Client: My target is Peptidase S24-like from Salipiger pallidus: MSVEEVTSSTPAGLSRLRPTFPLMGRIRNGGSVEWLSNHEKLQAPGVLCPPGLALDKLEALEVADTSCEPVFSKGDILLYDKSTSSGAPAEMFGHRCVVKDEKGAISIRQIKPTETAGRVNLIALTPNALHELDKAVEWTSRIRLHWPAELVRIKTRTGVQAVKSDEANQEPSPKSDSA

My starting minibinder is: MIEEEFEEYIEEIEKASDKLLFIAIQNAEILIEYYEEEGDKKMAREWKRVYRRLLKKYLERLQ

Computed backbone of the complex, before any changes:
């Protein structure tokens, strides 16, 4: 048994690594979701959230512009269920979801029932989006959490950094060159 | 230690705007329910602590 402080030069006391949510896509234009390409996913930073979050069931979307203000700010993270439900089953009614419609468009919506079997109303979550009524959907997934940008941290090769809105005209793009 | 990570998180939130504090309280409540359903009593207890601390802070701001 040694009293030497041989580990003082190594941050071994914090060896427990927090897992990251995979960043899957970005939200623009009031609620439209654009998935990252396979190439972008390989290069995307992991999204660190506050401690204790279970990451094996959730995925992340980043709000990438200001079009969702005041409901969501640029840089905010929405966490949604990795698994999807076919269509929009009744348990989705009233909830905010990631939705793929029959034409393949993906958006964030509140789901409301309609009188027509197999169809739902896709209610805008933000003031800059329009409601879409009486729509068939391919799948839905519940949005579980909203993390404000001020609390979001990302994992890069150089360490953990807070996610901030860049004031430069560069969006979070494949060419990440922000000072 | 995970307790230190939670404390750092709480301290950061306690300095934040009312909007952020309110959202963080809602998220803590969601996470309590999530971990209770998962059977993770330790994480549920930690998020209950977060919830209580942030709610107390929020109520203090209303005075």
């Amino acid at each position: 048994m040694s009293v030497e402080e041989v580990t003082s030069s190594t941050p071994a006391g914090l060896s427990r690594l927090r897992p990251t949510f995979p960043l899957m896509g970005r939200i623009r234009n009031g609620g439209s979701v654009e998935w990252l390409s396979n190439h972008e996913k390989l290069q995307a930073p992991g999204v660190l959230c506050p401690p204790g979050l279970a990451l094996d069931k959730l995925e992340a979307l980043e709000v990438a512009d200001t079009s969702c203000e005041p409901v969501f700010s640029k840089g905010d993270i929405l966490l949604y269920d990795k698994s999807t439900s076919s269509g929009a089953p009744a348990e989705m009614f009233g909830h905010r979801c990631v939705v793929k419609d029959e034409k393949g468009a993906i958006s964030i919506r509140q789901i409301k029932p309609t009188e027509t079997a197999g169809r739902v109303n896709l209610i805008a979550l933000t003031p800059n989006a329009l409601h879409e009524l009486d729509k068939a959907v391919e799948w839905t997934s519940r949005i579980r959490l909203h993390w404000p940008a001020e609390l979001v941290r990302i994992k890069t090769r150089t360490g953990v950094q807070a996610v901030k809105s860049d004031e430069a005209n560069q969006e979070p793009s494949p060419k990440s060159d922000s000072a | 230690m995970i307790e230190e990570e939670f404390e750092e998180y709480i301290e950061e939130i306690e300095k934040a705007s009312d909007k952020l504090l309110f959202i963080a309280i809602q998220n803590a409540e969601i996470l309590i329910e999530y971990y209770e359903e998962e059977g993770d009593k330790k994480m549920a207890r930690e998020w209950k602590r977060v919830y209580r601390r942030l709610l107390k802070k929020y109520l203090e701001r209303l005075q």

Where do they meet?

Consultant: Binder helix 1 covers target P50 and P51, while helix 2 follows target strand residues L145 to W147 and reaches E150 and L151. All structures and binding changes here are computed predictions, unconfirmed by measurement.

Client: The first step is I2M and Y34E. I2 has no stable contact, and Y34 grazes target K57.

Consultant: Predicted affinity is about unchanged, so the baseline stays. The pose shifts, with E34 just brushing target R144 and M2 unengaged.

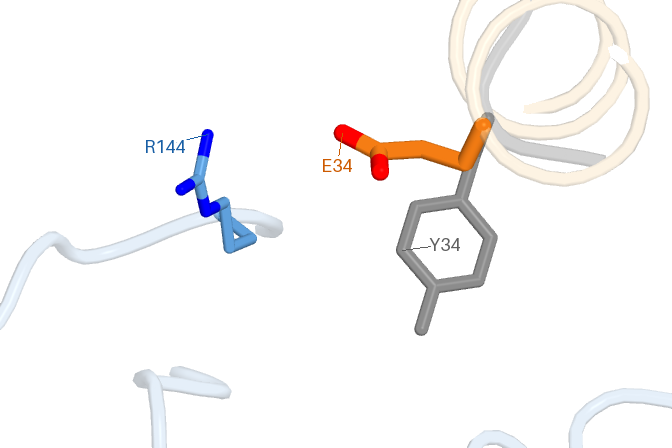
Y34E near target R144, with the old side chain gray, the new orange and target residues blue. Here and below, any dashes link polar atoms that lie close in one sampled model; a bond that most other predictions lack is treated as absent in the text.

Client: And Y9R, K19V and L20Y? Y9 rests on target P50, P51 and W147, L20 on E150 and L151, and K19 is free.

Consultant: The variant is less likely to bind, by the model, and has no reliable pose. Arginine may suit the prolines poorly, or tyrosine may crowd position 20.

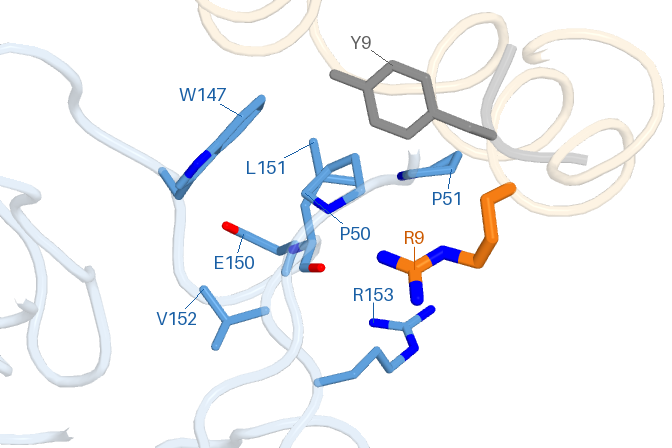
Y9R superimposed on the earlier pose, near target P50, P51 and W147.

Client: What about E12I and Y35F? E12 has no partner, while Y35 touches target L53 and hydrogen-bonds to the G52 backbone.

Consultant: Predicted affinity rises, and both enter the baseline. F35 lies against target G52 and L53, suggesting the hydroxyl is dispensable, while I12 stays free. Binder Y34 also gains target L53, and binder W47 bonds to the P51 backbone.

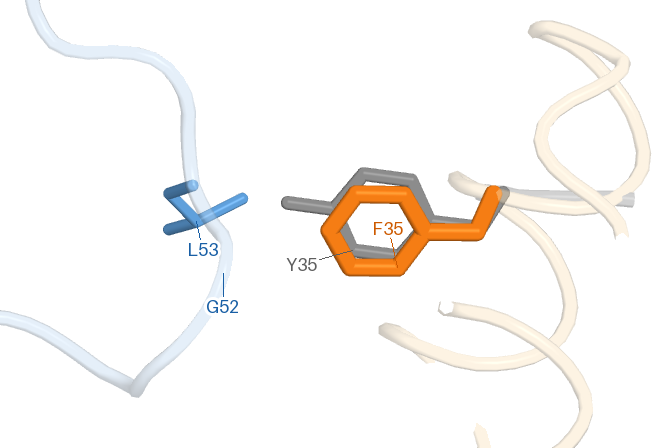
Y35F beside target G52 and L53.

Client: Next, L20I and A24E. L20 meets target E150 and L151, and A24 has no lasting contact.

Consultant: The pair underperforms in silico, although I20 adds target P148 and E24 reaches L151. Placing a carboxylate beside nonpolar residues may be costly.

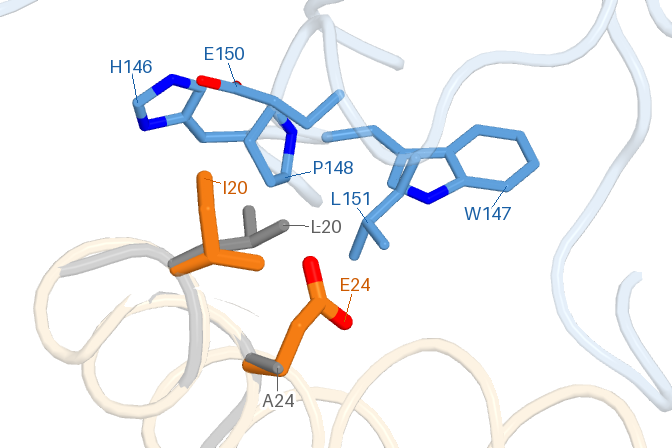
L20I and A24E near target P148, E150 and L151.

Client: What of K19R, L31F, E37D and E38D? K19 is free, L31 contacts target L53 and L145, E37 pairs with R144, and E38 skims K57.

Consultant: This is expected to be a weaker binder, with no dependable pose. Phenylalanine might be too bulky, or aspartate too short for the salt bridge.

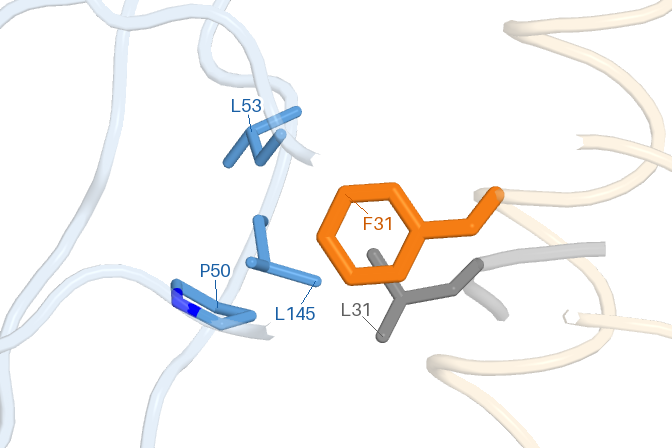
L31F among target P50, L53 and L145.

Client: And N27D with I30F? N27 sits against target W147, and I30 against L145.

Consultant: Predicted affinity falls sharply, and no clear pose emerges. Added charge or bulk could disturb the fit along the target's strand.

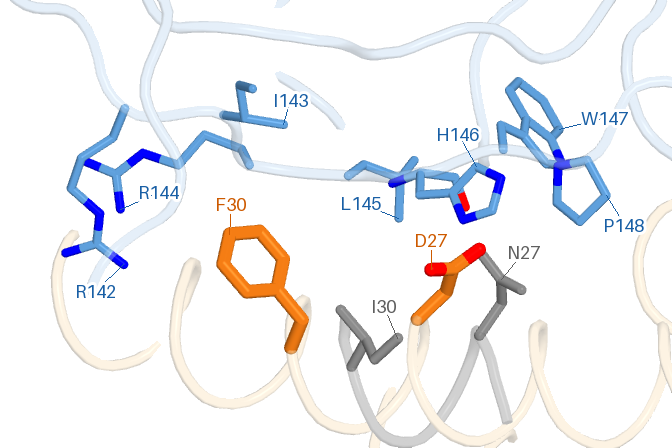
N27D and I30F along target R142 to P148.

Client: How about Y9F and M43T? Y9 now touches target P51 and W147, and M43 touches G52.

Consultant: Together they are expected to reduce affinity. Both positions keep those partners, but binder E5 loses target P51, and binder E8 its salt bridge to R18. Those losses may matter, and either mutation could be responsible.

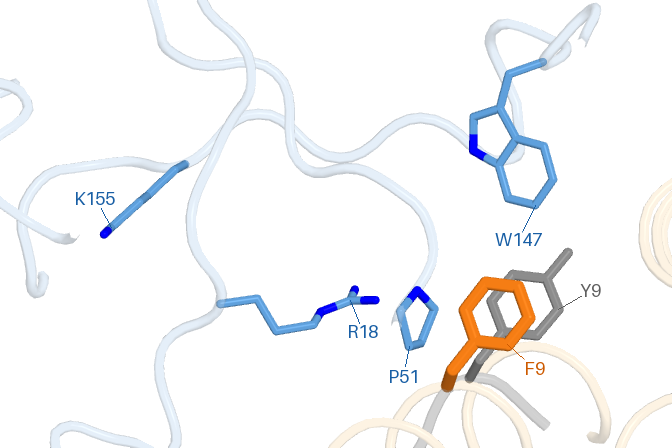
Y9F near target R18, P51 and W147.

Client: Then M1S, A24N and W47Y? M1 grazes target R16, A24 is free, and W47 covers P50 and P51, bonding to the latter's backbone.

Consultant: They perform about the same in silico and are not kept. Y47 preserves the bond and packing at target P51, so a smaller ring seems adequate. N24 brushes target W147 and L151, and S1 is unengaged.

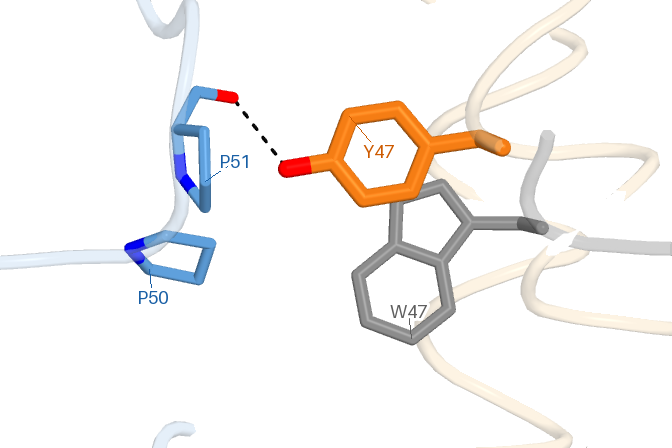
W47Y beside target P50 and P51.

Client: What about E8D and E38A? E8 pairs with target R18, and E38 hardly reaches K57.

Consultant: Predicted affinity holds roughly level, and the baseline stands. D8 only grazes target L14 and A38 has no partner, suggesting that neither glutamate is essential in this design.

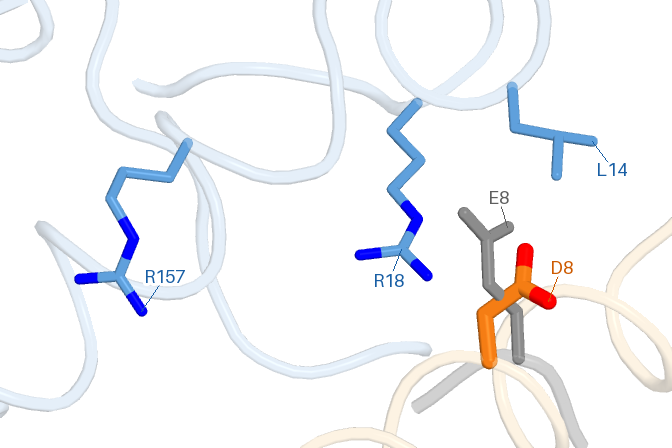
E8D near target L14 and R18.

Client: And I12E with A16L? Neither old residue touches the target consistently.

Consultant: The pair is expected to enhance affinity and is carried forward. The restored E12 forms a salt bridge with target R18, L16 nestles against L151, and binder E8 bonds to target S15. Charge pairing and nonpolar burial may both contribute.

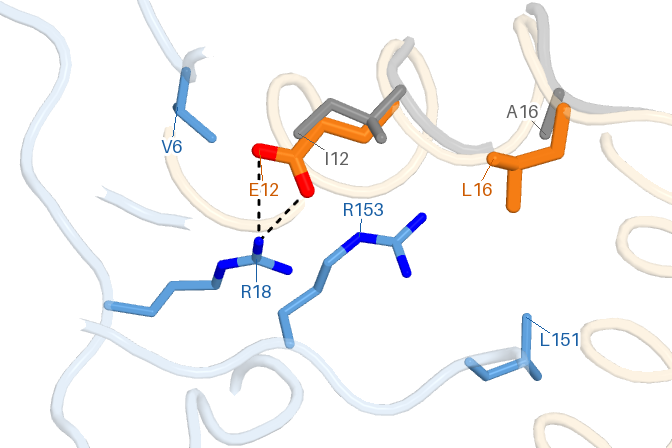
I12E and A16L near target R18 and L151.

Client: Next, E5F, Y9T, K15N and E37Q. E5 contacts target R18 and P51, Y9 contacts P51, K15 is free, and E37 pairs with R142 and R144.

Consultant: This is expected to be a much weaker binder. F5 keeps the old contacts, but T9 disengages and Q37 merely skims target R144. Losing the ring at 9 and the salt bridges at 37 is the likely cost.

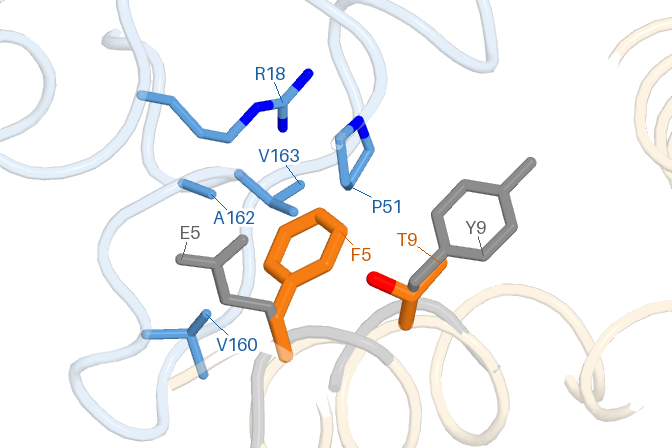
E5F and Y9T near target R18 and P51.

Client: What of E11D, A24K, N27R and E37G? E11 is free, A24 grazes target L151, N27 meets W147, and E37 bridges R142 and R144.

Consultant: The variant is far less likely to bind, by the model, and its pose is uncertain. Glycine cannot form those salt bridges, and long cationic side chains may fit poorly near target W147.

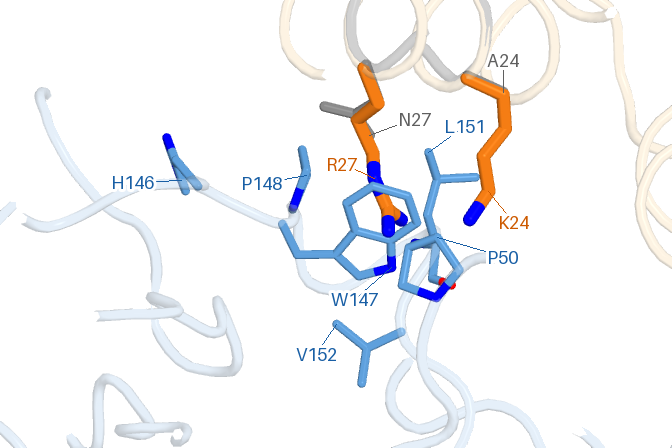
N27R and A24K superimposed on the earlier pose, near target W147, P148 and L151.

Client: How about L20S, A24M and I30N? L20 leans on target E150, A24 brushes L151, and I30 rests on L145.

Consultant: Predicted affinity rises sharply, making this the baseline. In a shifted pose, S20 touches target P148 and hydrogen-bonds to E150, M24 lies across W147, P148 and L151, and N30 bonds to the R144 backbone. Helix 1 also trades some contacts. Methionine plausibly suits this nonpolar patch better than the earlier glutamate, asparagine or lysine, though its effect is not isolated.

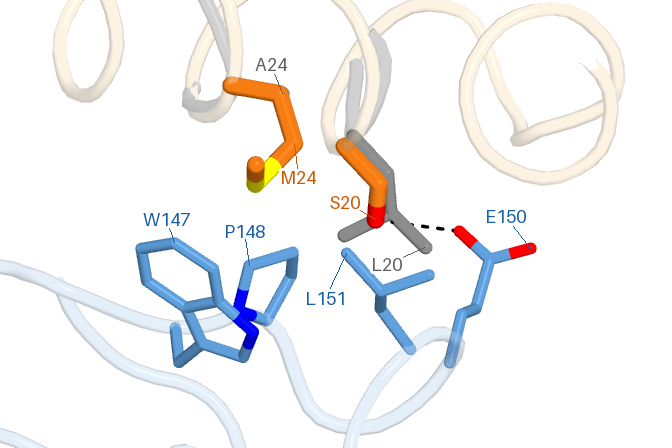
L20S and A24M beside target W147, P148, E150 and L151.

Client: And Y9F, E12I, I23Q and W47Y? Y9 covers target P50, P51 and L151 and bonds to W147. E12 touches target L151 and pairs with R153, I23 meets H146 and P148, and W47 meets L53.

Consultant: The set outperforms in silico and is kept. The pose shifts again: F9 sits on target L48, P50 and P51, and I12 on I154, while Q23 hydrogen-bonds to H146 and Y47 to the P51 backbone. Y9F also appears in a losing pair and W47Y in a neutral set, so their value may depend on context, or the gain may come from the others.

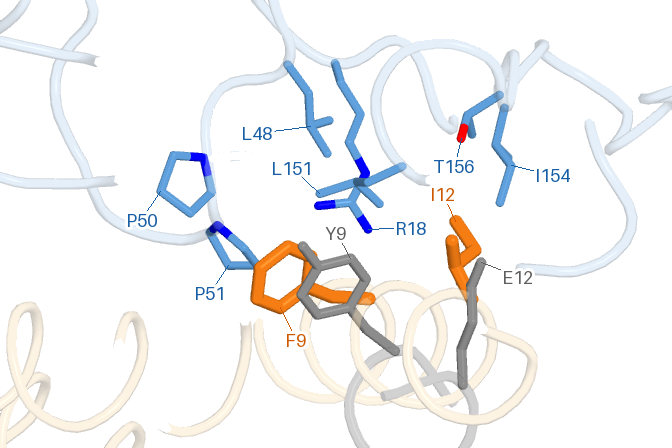
Y9F and E12I near target L48, P50, P51 and I154.

Client: What about E4R, E8R and N27D? E4 grazes target R16 and E8 pairs with R18. N27 lies along target L145 to W147, bonding to the H146 backbone.

Consultant: Predicted affinity falls. Neither arginine engages, while D27 retains the old contacts. Possible causes are the lost salt bridge, repulsion from target arginines and a partly buried charge at 27.

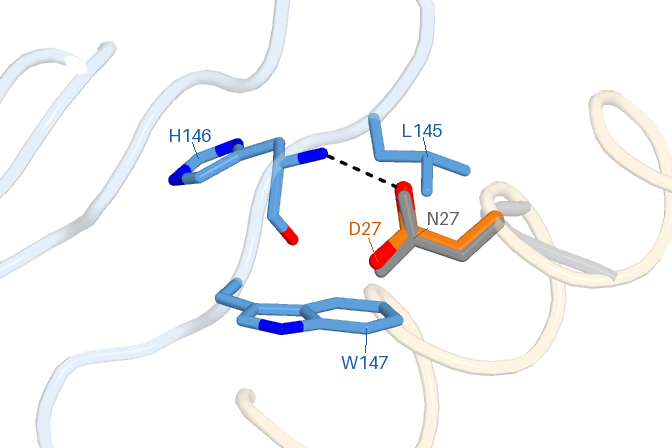
N27D beside target L145, H146 and W147.

Client: And E8M with N27S, starting from those same contacts?

Consultant: They are expected to reduce affinity. M8 loses the salt bridge, and binder F9 loses target L48. S27 keeps the backbone bond but packs only against target W147, so serine may be too small.

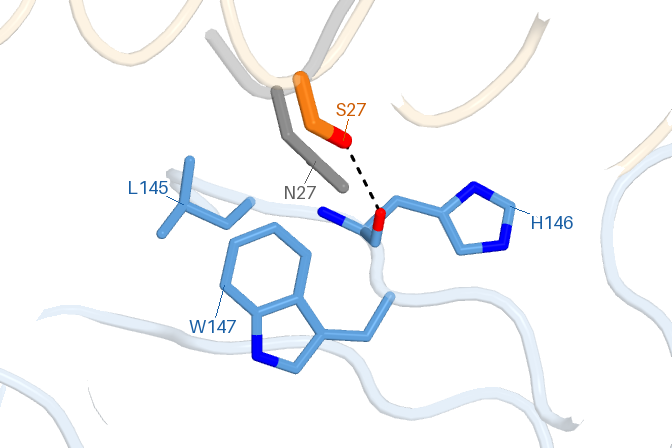
N27S beside target L145, H146 and W147.

Client: Which design is best overall?

Consultant: The baseline from the Y9F, E12I, I23Q and W47Y step, which also carries A16L, L20S, A24M, I30N and Y35F. It is expected to be a much stronger binder than the start, with a confidently modelled interface: MIEEEFEEFIEIIEKLSDKSLFQMIQNAENLIEYFEEEGDKKMAREYKRVYRRLLKKYLERLQ

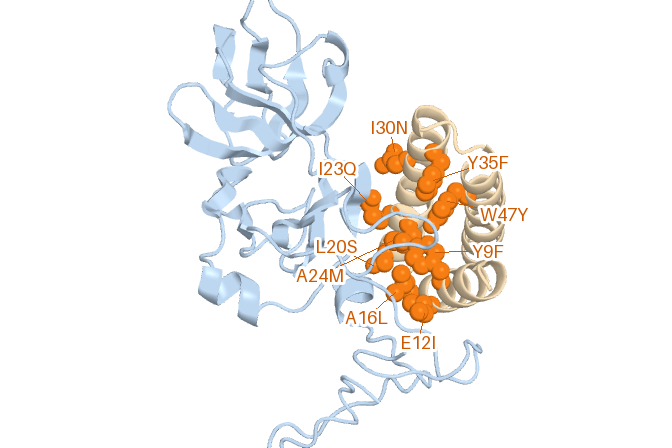
The final complex, with the target pale blue, the binder pale orange and side chains that differ from the start as orange spheres.

Client: So what does this target want?

Consultant: The predictions favor nonpolar packing edged with hydrogen bonds, though the evidence comes from grouped mutations. That means aromatic rings at binder 9, 35 and 47 against the target's P50 to L53 loop, with leucine at 16 and methionine at 24 around target L151.

Along helix 2, they favor serine at 20 for target E150, glutamine at 23 for H146, asparagines at 27 and 30 for the strand backbone, and glutamate at 37 for R142 and R144. They disfavor variants that remove the ring at 9, put charge at 24, replace N27, enlarge L31 or give up E37.